# A nanobody against a bacterial heavy metal-binding domain protein

A tryptophan, with its broad indole ring, is the most distinctive residue of this site on a bacterial heavy metal-binding domain-containing protein. It lies on a strand, and the site extends from there over loops and helices. All structures and binding effects described here are computed, and none has been measured.

Target sequence: MVFFGGKKRPGDEVDEQRYEAARNAYFNGRVKIVTTERVEGREIKWVFGLVASRSFSADTAFYGLVNSALEAGADAIVGYRESVAFHPEGERHFTCYGTAVFLEPQKKTGRTV

Starting nanobody: QVQLVESGGGLVRPGGSLRLSCAASGSSISSYVLGWYRQAPGKQRELVARISVSGIANYADSVKGRFTISRDNAKNAVYLQMNSLKPEDTAVYYCNALSIEGKGEEYWGQGTQVTVSS

Co-folded model of the target and the binder:
């Protein structure tokens, strides 16, 4: 069986720390993922550009994408898309992608004085 | 825990230059997104410049072409070179570090005053 891409062992401790940070950032809302062009209620301050992550694991592709946003200093990925392709050797290939952006700070309103 | 200490602020005439420094201690900044914010009296704190882990910088429109953020991971420091200063750049400038690992913790310095006046 031939491995596509030539990249082998994802056994790096840095990768594990980055994976966990990406997972935390997604679930606590630090990096928002939306399929729309905008995050409701927050204006885009900067566009970093296209980010993408590919893996034979769907979760690794997704959290790899979140990690790319974190490394850029992004708050969100807009226009999120994903695809599944079949590798010539029969394995599935997951790609997650979108536009990494930094949002204007969220205003604090509606609080008691 | 990361501690951030800004320096290099002061009084300067319009058109002048200042270089802000932010020294980090307690941990390496190599896994941090670093930034400079500023807050003028009566205004909200605003992001001025940010530099990614890999060294890609982004700037507020009001400072593009005049300010340059840089990082020196070996010295555990981040810098803001401010050229062609204007009175509207007057503010307290804050260093910020945001972790891309673990719990994603964020740290702030105490600020340094920059005053641009004739």
């Amino acid at each position: 069986m031939v491995f596509f891409g030539g990249k082998k062992r994802p056994g790096d401790e840095v990768d594990e720390q980055r994976y966990e940070a990406a997972r935390n950032a997604y679930f606590n809302g630090r990096v928002k993922i939306v399929t729309t062009e905008r995050v409701e209620g927050r204006e885009i301050k900067w566009v970093f550009g296209l980010v993408a992550s590919r893996s034979f694991s769907a979760d690794t592709a997704f959290y790899g994408l979140v990690n790319s946003a974190l490394e850029a200093g992004a708050d969100a990925i807009v226009g999120y898309r994903e695809s599944v392709a079949f590798h010539p050797e029969g394995e599935r290939h997951f790609t997650c992608y979108g536009t990494a952006v930094f949002l204007e700070p969220q205003k604090k309103t509606g609080r008691t004085v | 825990q990361v501690q951030l200490v800004e320096s290099g602020g002061g009084l300067v005439r319009p058109g002048g230059s200042l270089r802000l420094s932010c020294a980090a201690s307690g941990s390496s900044i190599s896994s941090y997104v670093l930034g400079w914010y500023r807050q003028a009296p009566g205004k909200q704190r605003e992001l001025v410049a940010r530099i990614s882990v890999s060294g890609i910088a982004n700037y507020a429109d009001s400072v593009k072409g005049r300010f340059t953020i840089s990082r020196d991971n070996a010295k555990n420091a981040v810098y803001l070179q401010m050229n062609s200063l204007k009175p509207e750049d007057t503010a307290v400038y804050y260093c910020n570090a945001l972790s891309i690992e673990g719990k994603g913790e964020e740290y702030w310095g105490q600020g340094t005053q920059v005053t641009v006046s004739s």

Numbering runs sequentially along each chain, without an antibody scheme. At the start, the binder's framework residue Leu47 and CDR2 residues Arg50 and Asn58 cover an aromatic patch formed by the target's Trp46, Phe48 and Phe102. CDR1 and CDR2 also meet target residues Glu71 to Gly73, while CDR3 reaches the helices and the loop residue Arg30.

Each variant is made from the working design, the best so far, and compared with it. Changes always refer to the binder.

## Contacts across the binding face

With Y59S/L98S, the modelled interface deteriorates sharply. Tyr59 in CDR2 had offered a backbone hydrogen bond to the target's Trp46, and Leu98 in CDR3 had rested against the target's Arg30. The variant has no reliable binding pose. Serine keeps the backbone groups but offers little nonpolar surface, so lost packing is a plausible cause, although neither change is tested alone.

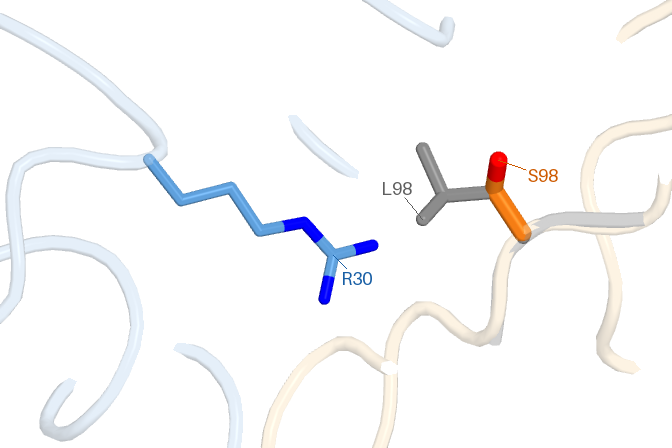
L98S near the target's Arg30, overlaid on the earlier pose, with the old side chain gray, the new one orange and target residues blue. Each close-up shows one of several predicted models, with close polar atoms joined by dashes; some don't hold up in repeat predictions, and the text doesn't count them.

S31L/S99W also makes the modelled interface deteriorate greatly, leaving its placement uncertain. Neither Ser31 in CDR1 nor Ser99 in CDR3 had touched the target consistently, so the old contacts do not explain this. The larger side chains may disturb the loops themselves.

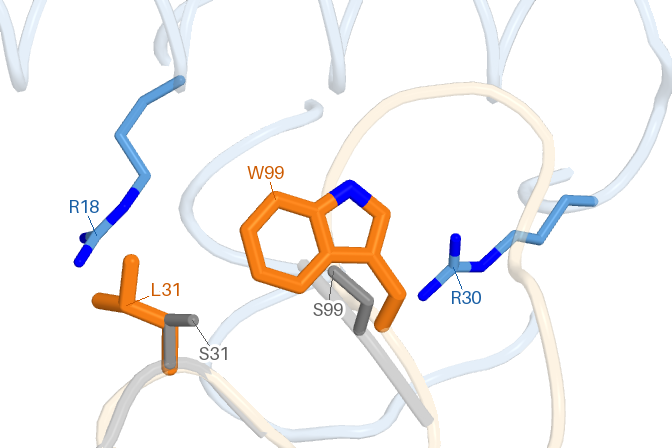
S99W and S31L overlaid on the earlier pose, with the target's Arg18 and Arg30.

R50T/G104N brings a large deterioration in the modelled interface, and no dependable pose emerges. The binder's Arg50 had lain against the target's Trp46 and Phe102 while hydrogen bonding to the backbone of Gly73, a span too long for threonine. In CDR3, Gly104 had made a backbone hydrogen bond to the target's Arg30. Either change could be responsible.

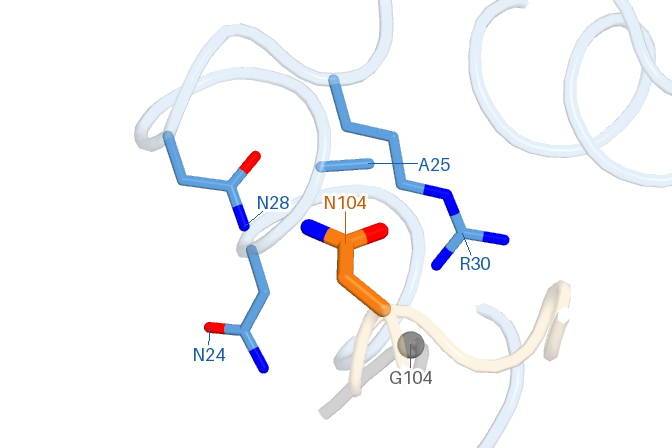
G104N overlaid on the earlier pose, near the target's Asn24, Ala25, Asn28 and Arg30.

Under V33Y/G104E, the modelled interface deteriorates severely and the nanobody finds no settled position. Val33 in CDR1 had sat against the target's Gly73, where a tyrosine ring may not fit. Binder position 104 also loses its glycine, so the two effects cannot be separated here.

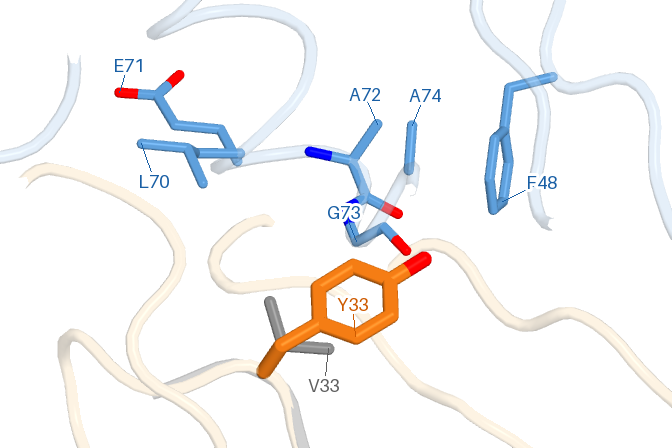
V33Y overlaid on the earlier pose, near the target's Phe48 and Leu70 through Ala74.

## CDR2 and the surface around the target's Glu71

With G55D, the modelled interface improves. Neither glycine nor aspartate at this CDR2 position makes a lasting contact with the target, but nearby Val53 now packs against the target's Glu71. The effect may be indirect, with aspartate favoring a slightly different loop shape. G55D enters the working design.

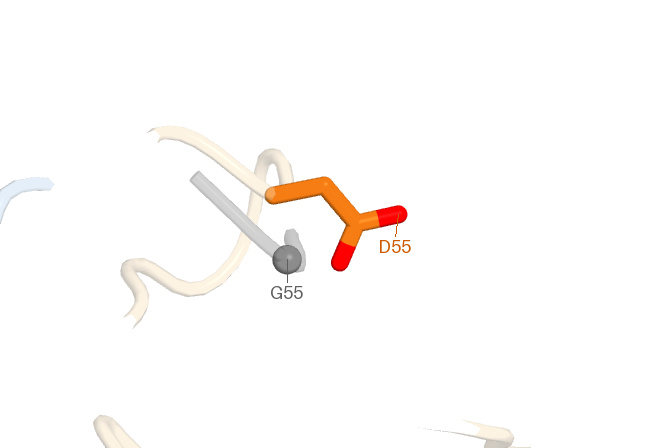
G55D, with no target residue close enough to be drawn.

I100F causes the modelled interface to deteriorate drastically. Ile100 in CDR3 had nestled against the target's Arg18, Leu70 and Glu71, whereas the phenylalanine variant cannot be placed with confidence. Both side chains are hydrophobic, which points to shape: a wide, rigid ring probably fits poorly against these helices.

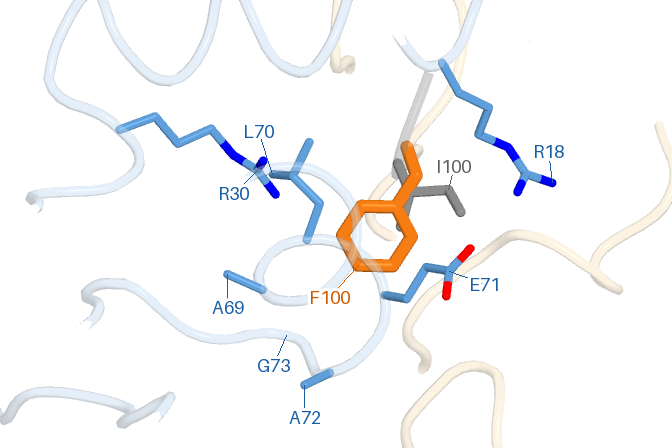
I100F overlaid on the earlier pose, near the target's Arg18, Arg30 and Ala69 through Gly73.

For S52T/I100F, the deterioration of the modelled interface is again large, with no trustworthy pose. Ser52 in CDR2 had touched the target's Ala72, and threonine adds a methyl group there. Since I100F is damaging alone, this shows only that S52T does not rescue it.

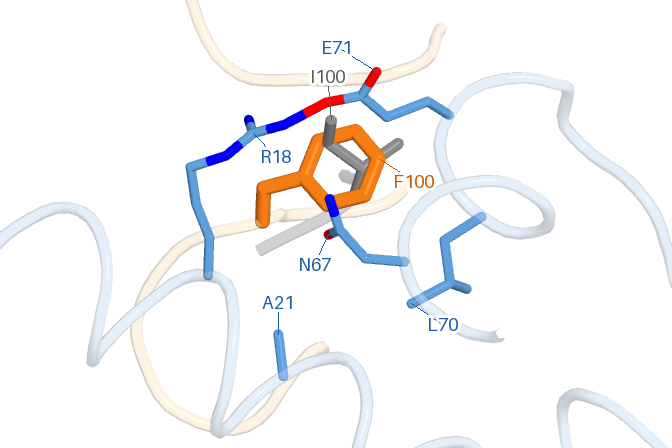
I100F in the S52T/I100F variant, with the target's Arg18, Ala21, Asn67, Leu70 and Glu71.

S54T/I100F likewise leaves the modelled interface badly deteriorated and the pose unresolved. Ser54 in CDR2 had no regular contact with the target, and the phenylalanine is enough to account for the result.

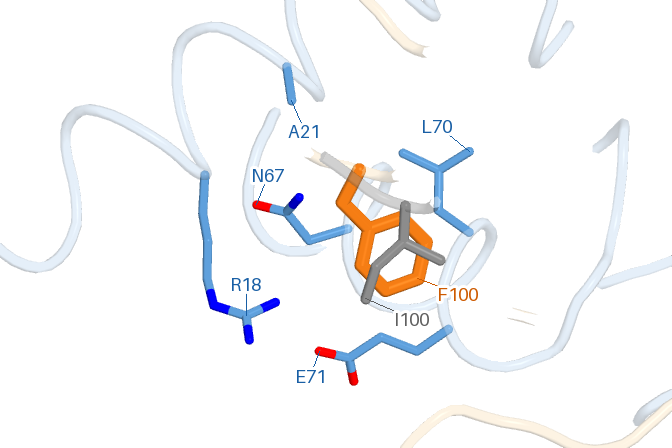
I100F in the S54T/I100F variant, with the target's Arg18, Ala21, Asn67, Leu70 and Glu71.

With R50Y, the modelled interface deteriorates steeply, and no convincing pose remains. Tyrosine might seem a natural partner for the target's Trp46 and Phe102. Arginine, however, can lay its long chain and flat, charged end against aromatic rings while donating a hydrogen bond to the target's Gly73 backbone. The stiffer, neutral tyrosine probably cannot do both jobs.

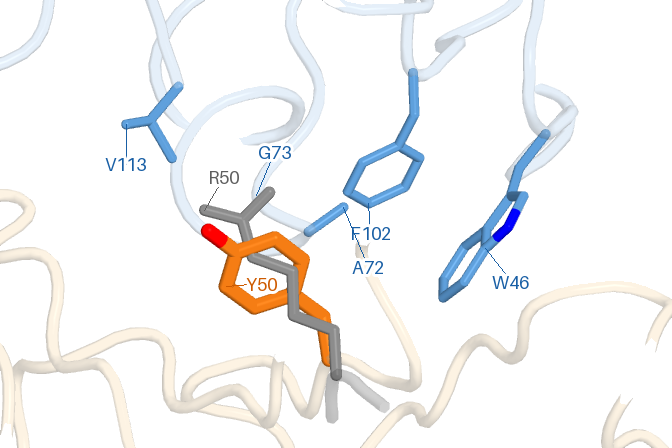
R50Y with the target's Trp46, Ala72, Gly73, Phe102 and Val113.

## CDR3 along the helices

L98F makes the modelled interface deteriorate. The ring keeps leucine's contact with the target's Arg30 and also reaches Leu70, but the nanobody shifts. The binder's Gly102 and Lys103 gain backbone hydrogen bonds to the target's Gln17 and Asn24, respectively, while Val53 loses its backbone pairing with the target's Glu71. The gains in CDR3 apparently do not repay the disturbance in CDR2, and Leu98 stays.

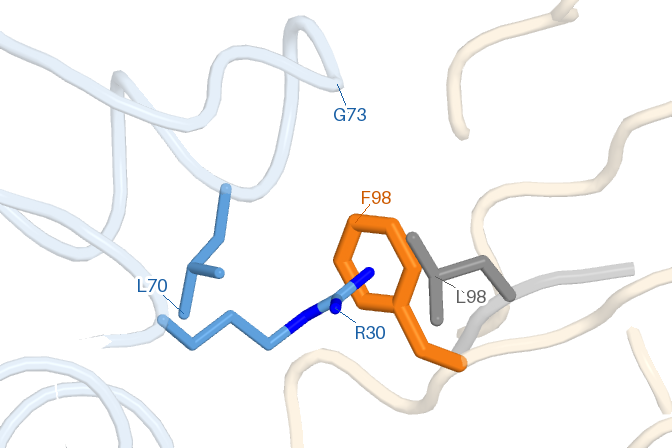
L98F with the target's Arg30, Leu70 and Gly73.

G104Y produces a major deterioration of the modelled interface. In the working design, Gly104 only grazes the target's Arg30, yet with tyrosine there the whole pose becomes uncertain. Glycine may matter because it needs little room and permits backbone bends that other residues resist.

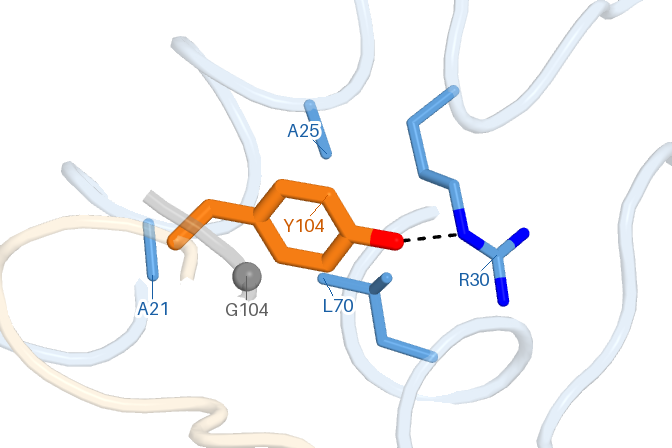
G104Y with the target's Ala21, Ala25, Arg30 and Leu70.

With G104E, the modelled interface deteriorates heavily too, and no reliable pose is found. Glutamate could in principle pair with the target's Arg30, but no such benefit appears. The similar results for aromatic and acidic side chains support the inference that the loop needs glycine here.

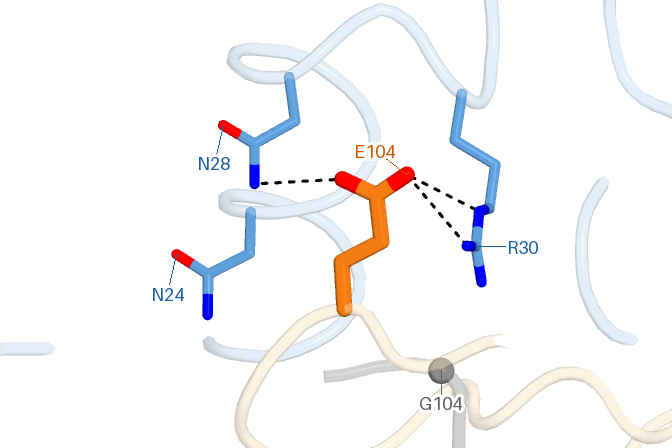
G104E with the target's Asn24, Asn28 and Arg30.

Y59D/I100T improves the modelled interface. Asp59 only brushes the target's Trp46, without the earlier backbone hydrogen bond. Thr100 keeps isoleucine's packing on the target's Leu70 and Glu71, although it and the binder's Glu101 both stop packing on Arg18. Meanwhile, the binder's Val33 gains contact with the target's Glu71, and the backbones of Gly102 and Lys103 hydrogen bond to the target's Gln17 and Asn24.

The same CDR3 bonds appear with L98F, but here the CDR2 backbone pairing survives. Threonine is branched like isoleucine but smaller, which may let the loop settle along the helix. Neither change can be credited alone, and both are carried forward.

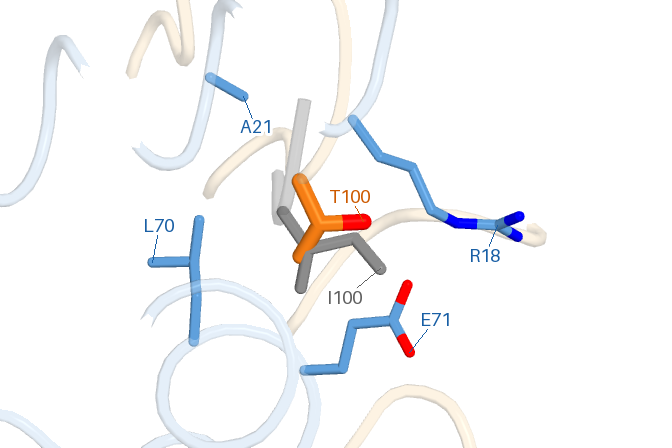
I100T with the target's Arg18, Ala21, Leu70 and Glu71.

With E101T/E105Y, the modelled interface improves. Thr101 leans on the target's Gln17 as glutamate did, and binder position 105 has no persistent target contact before or after. The contacts therefore do not explain the gain. Removing two negative charges from CDR3 might ease its approach to a surface bearing Glu20 and Glu71. Both changes join the working design.

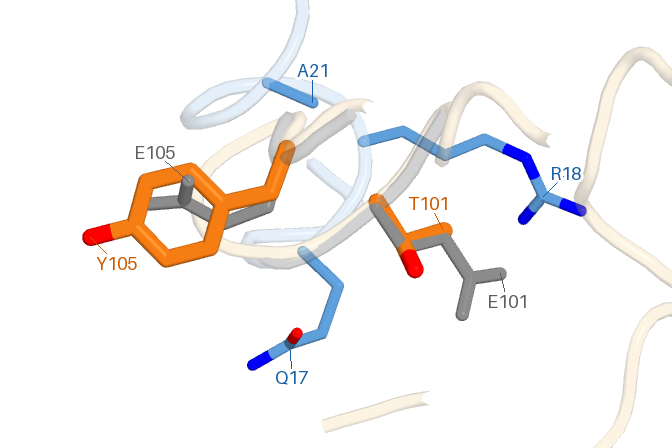
E101T and E105Y with the target's Gln17, Arg18 and Ala21.

## The CDR3 tip and the aromatic patch

G102Y/G104D makes the modelled interface deteriorate markedly. The binder's Gly102 had formed backbone hydrogen bonds with the target's Gln17 and Ala21, which tyrosine scarcely touches. Asp104 loses glycine's faint contact with Ala21. Other binder residues let go as well: Leu98 of the target's Arg30, Thr101 of Gln17, and Lys103 of its salt bridge partner Glu20. The loop seems unable to lie as close without its glycines.

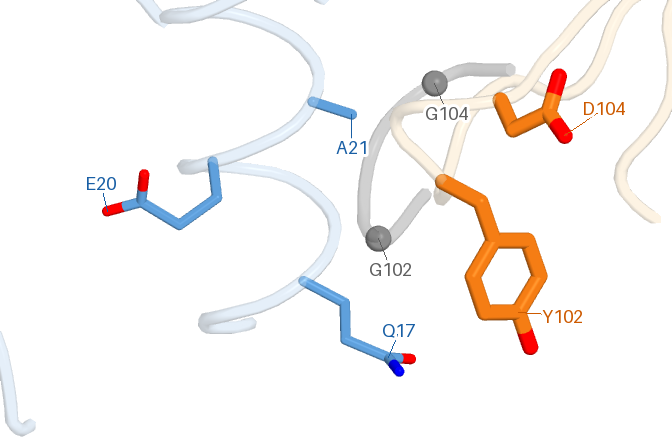
G102Y and G104D with the target's Gln17, Glu20 and Ala21.

For N58F/T100F, the modelled interface deteriorates sharply, with no secure pose. The binder's Asn58 had lain against the target's Trp46 and Phe48, and Thr100 against Leu70 and Glu71. Phenylalanine at position 100 is already suspect, so this variant cannot show whether position 58 would accept a ring.

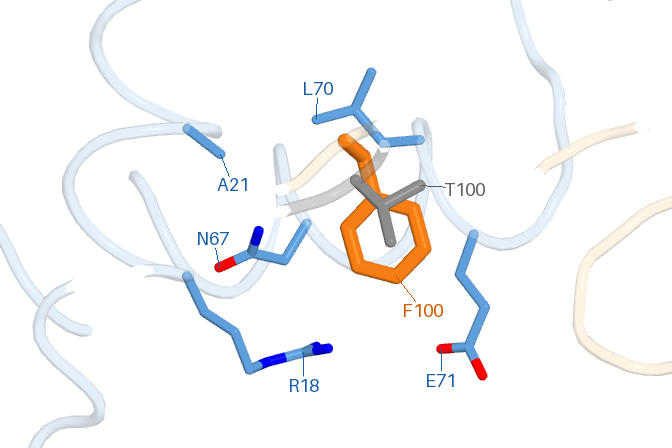
T100F with the target's Arg18, Ala21, Asn67, Leu70 and Glu71.

R50Y/T100E gives a severe deterioration of the modelled interface and an undetermined pose. It removes the arginine that links the target's aromatic patch to Gly73, and puts a negative charge near the target's Glu71. Repulsion is plausible, but R50Y is highly damaging without it.

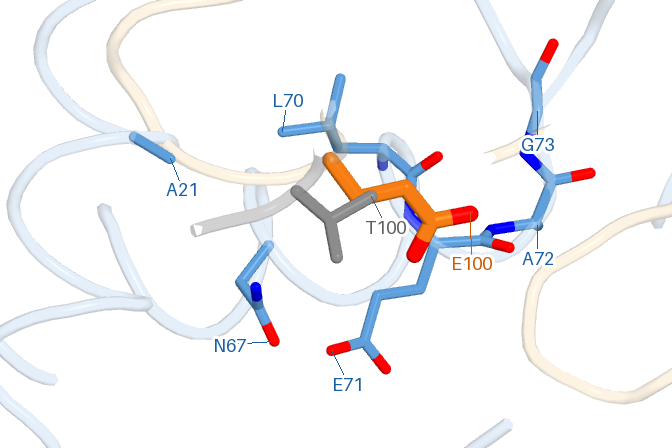
T100E overlaid on the earlier pose, near the target's Ala21, Asn67 and Leu70 through Gly73.

With G102Y, the modelled interface deteriorates greatly. Backbone hydrogen bonds to the target's Gln17 and Ala21 give way to glancing contact. The binder's Lys103 loses its salt bridge to the target's Glu20, and distant Asn58 comes off the target's Phe48. This change is thus damaging even with Gly104 intact, probably because a side chain holds the loop away from the helix.

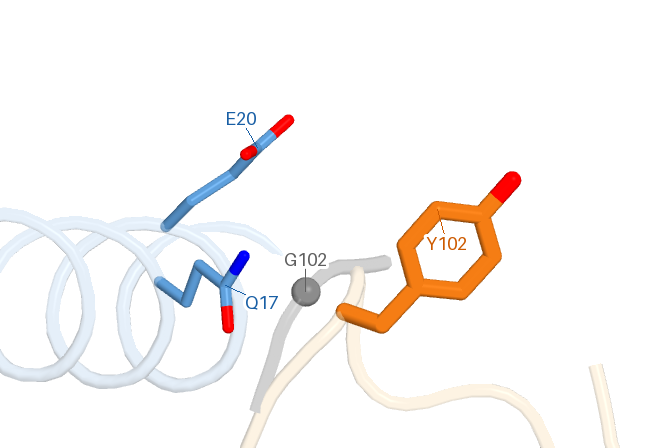
G102Y with the target's Gln17 and Glu20.

## What this target wants

The best design carries G55D, Y59D, I100T, E101T and E105Y. Its modelled interface is confidently predicted and greatly improved over the start.

Final nanobody: QVQLVESGGGLVRPGGSLRLSCAASGSSISSYVLGWYRQAPGKQRELVARISVSDIANDADSVKGRFTISRDNAKNAVYLQMNSLKPEDTAVYYCNALSTTGKGYEYWGQGTQVTVSS

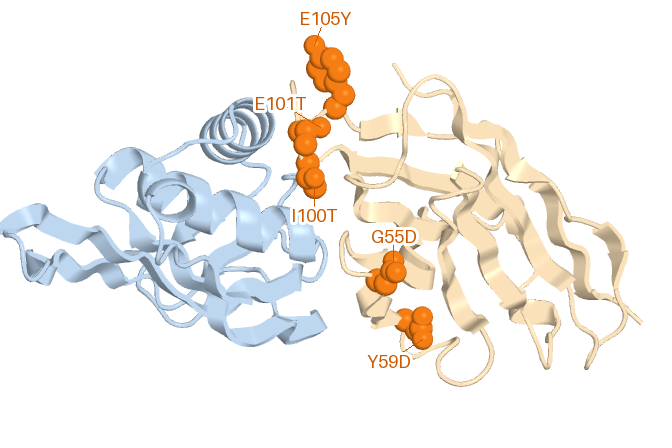
The final complex, with the target pale blue, the binder pale orange and side chains that differ from the start as orange spheres.

At the aromatic patch, the predictions favor arginine at binder position 50, covering the target's Trp46 and Phe102 and bonding to Gly73, with Leu47 and Asn58 alongside. Around the target's Glu71 to Gly73, the best design keeps the compact Val33, Ser52 and Val53, including the backbone pairing of Val53 with Glu71. Aspartate is favored at binder position 55, apparently indirectly.

In CDR3, the predictions favor leucine at 98 against the target's Arg30, a compact branched residue such as threonine at 100 against Leu70 and Glu71, and glycines at 102 and 104. The binder's Gly102 lies directly on the helix, and Lys103 meets the target's Glu20 and Asn24. Asp59, Thr100, Thr101 and Tyr105 are supported only as members of paired changes.

The predictions weigh against aromatic rings at binder positions 50, 98, 100, 102 and 104, and against glutamate at 104. They favor a close fit that preserves backbone hydrogen bonds over added bulk.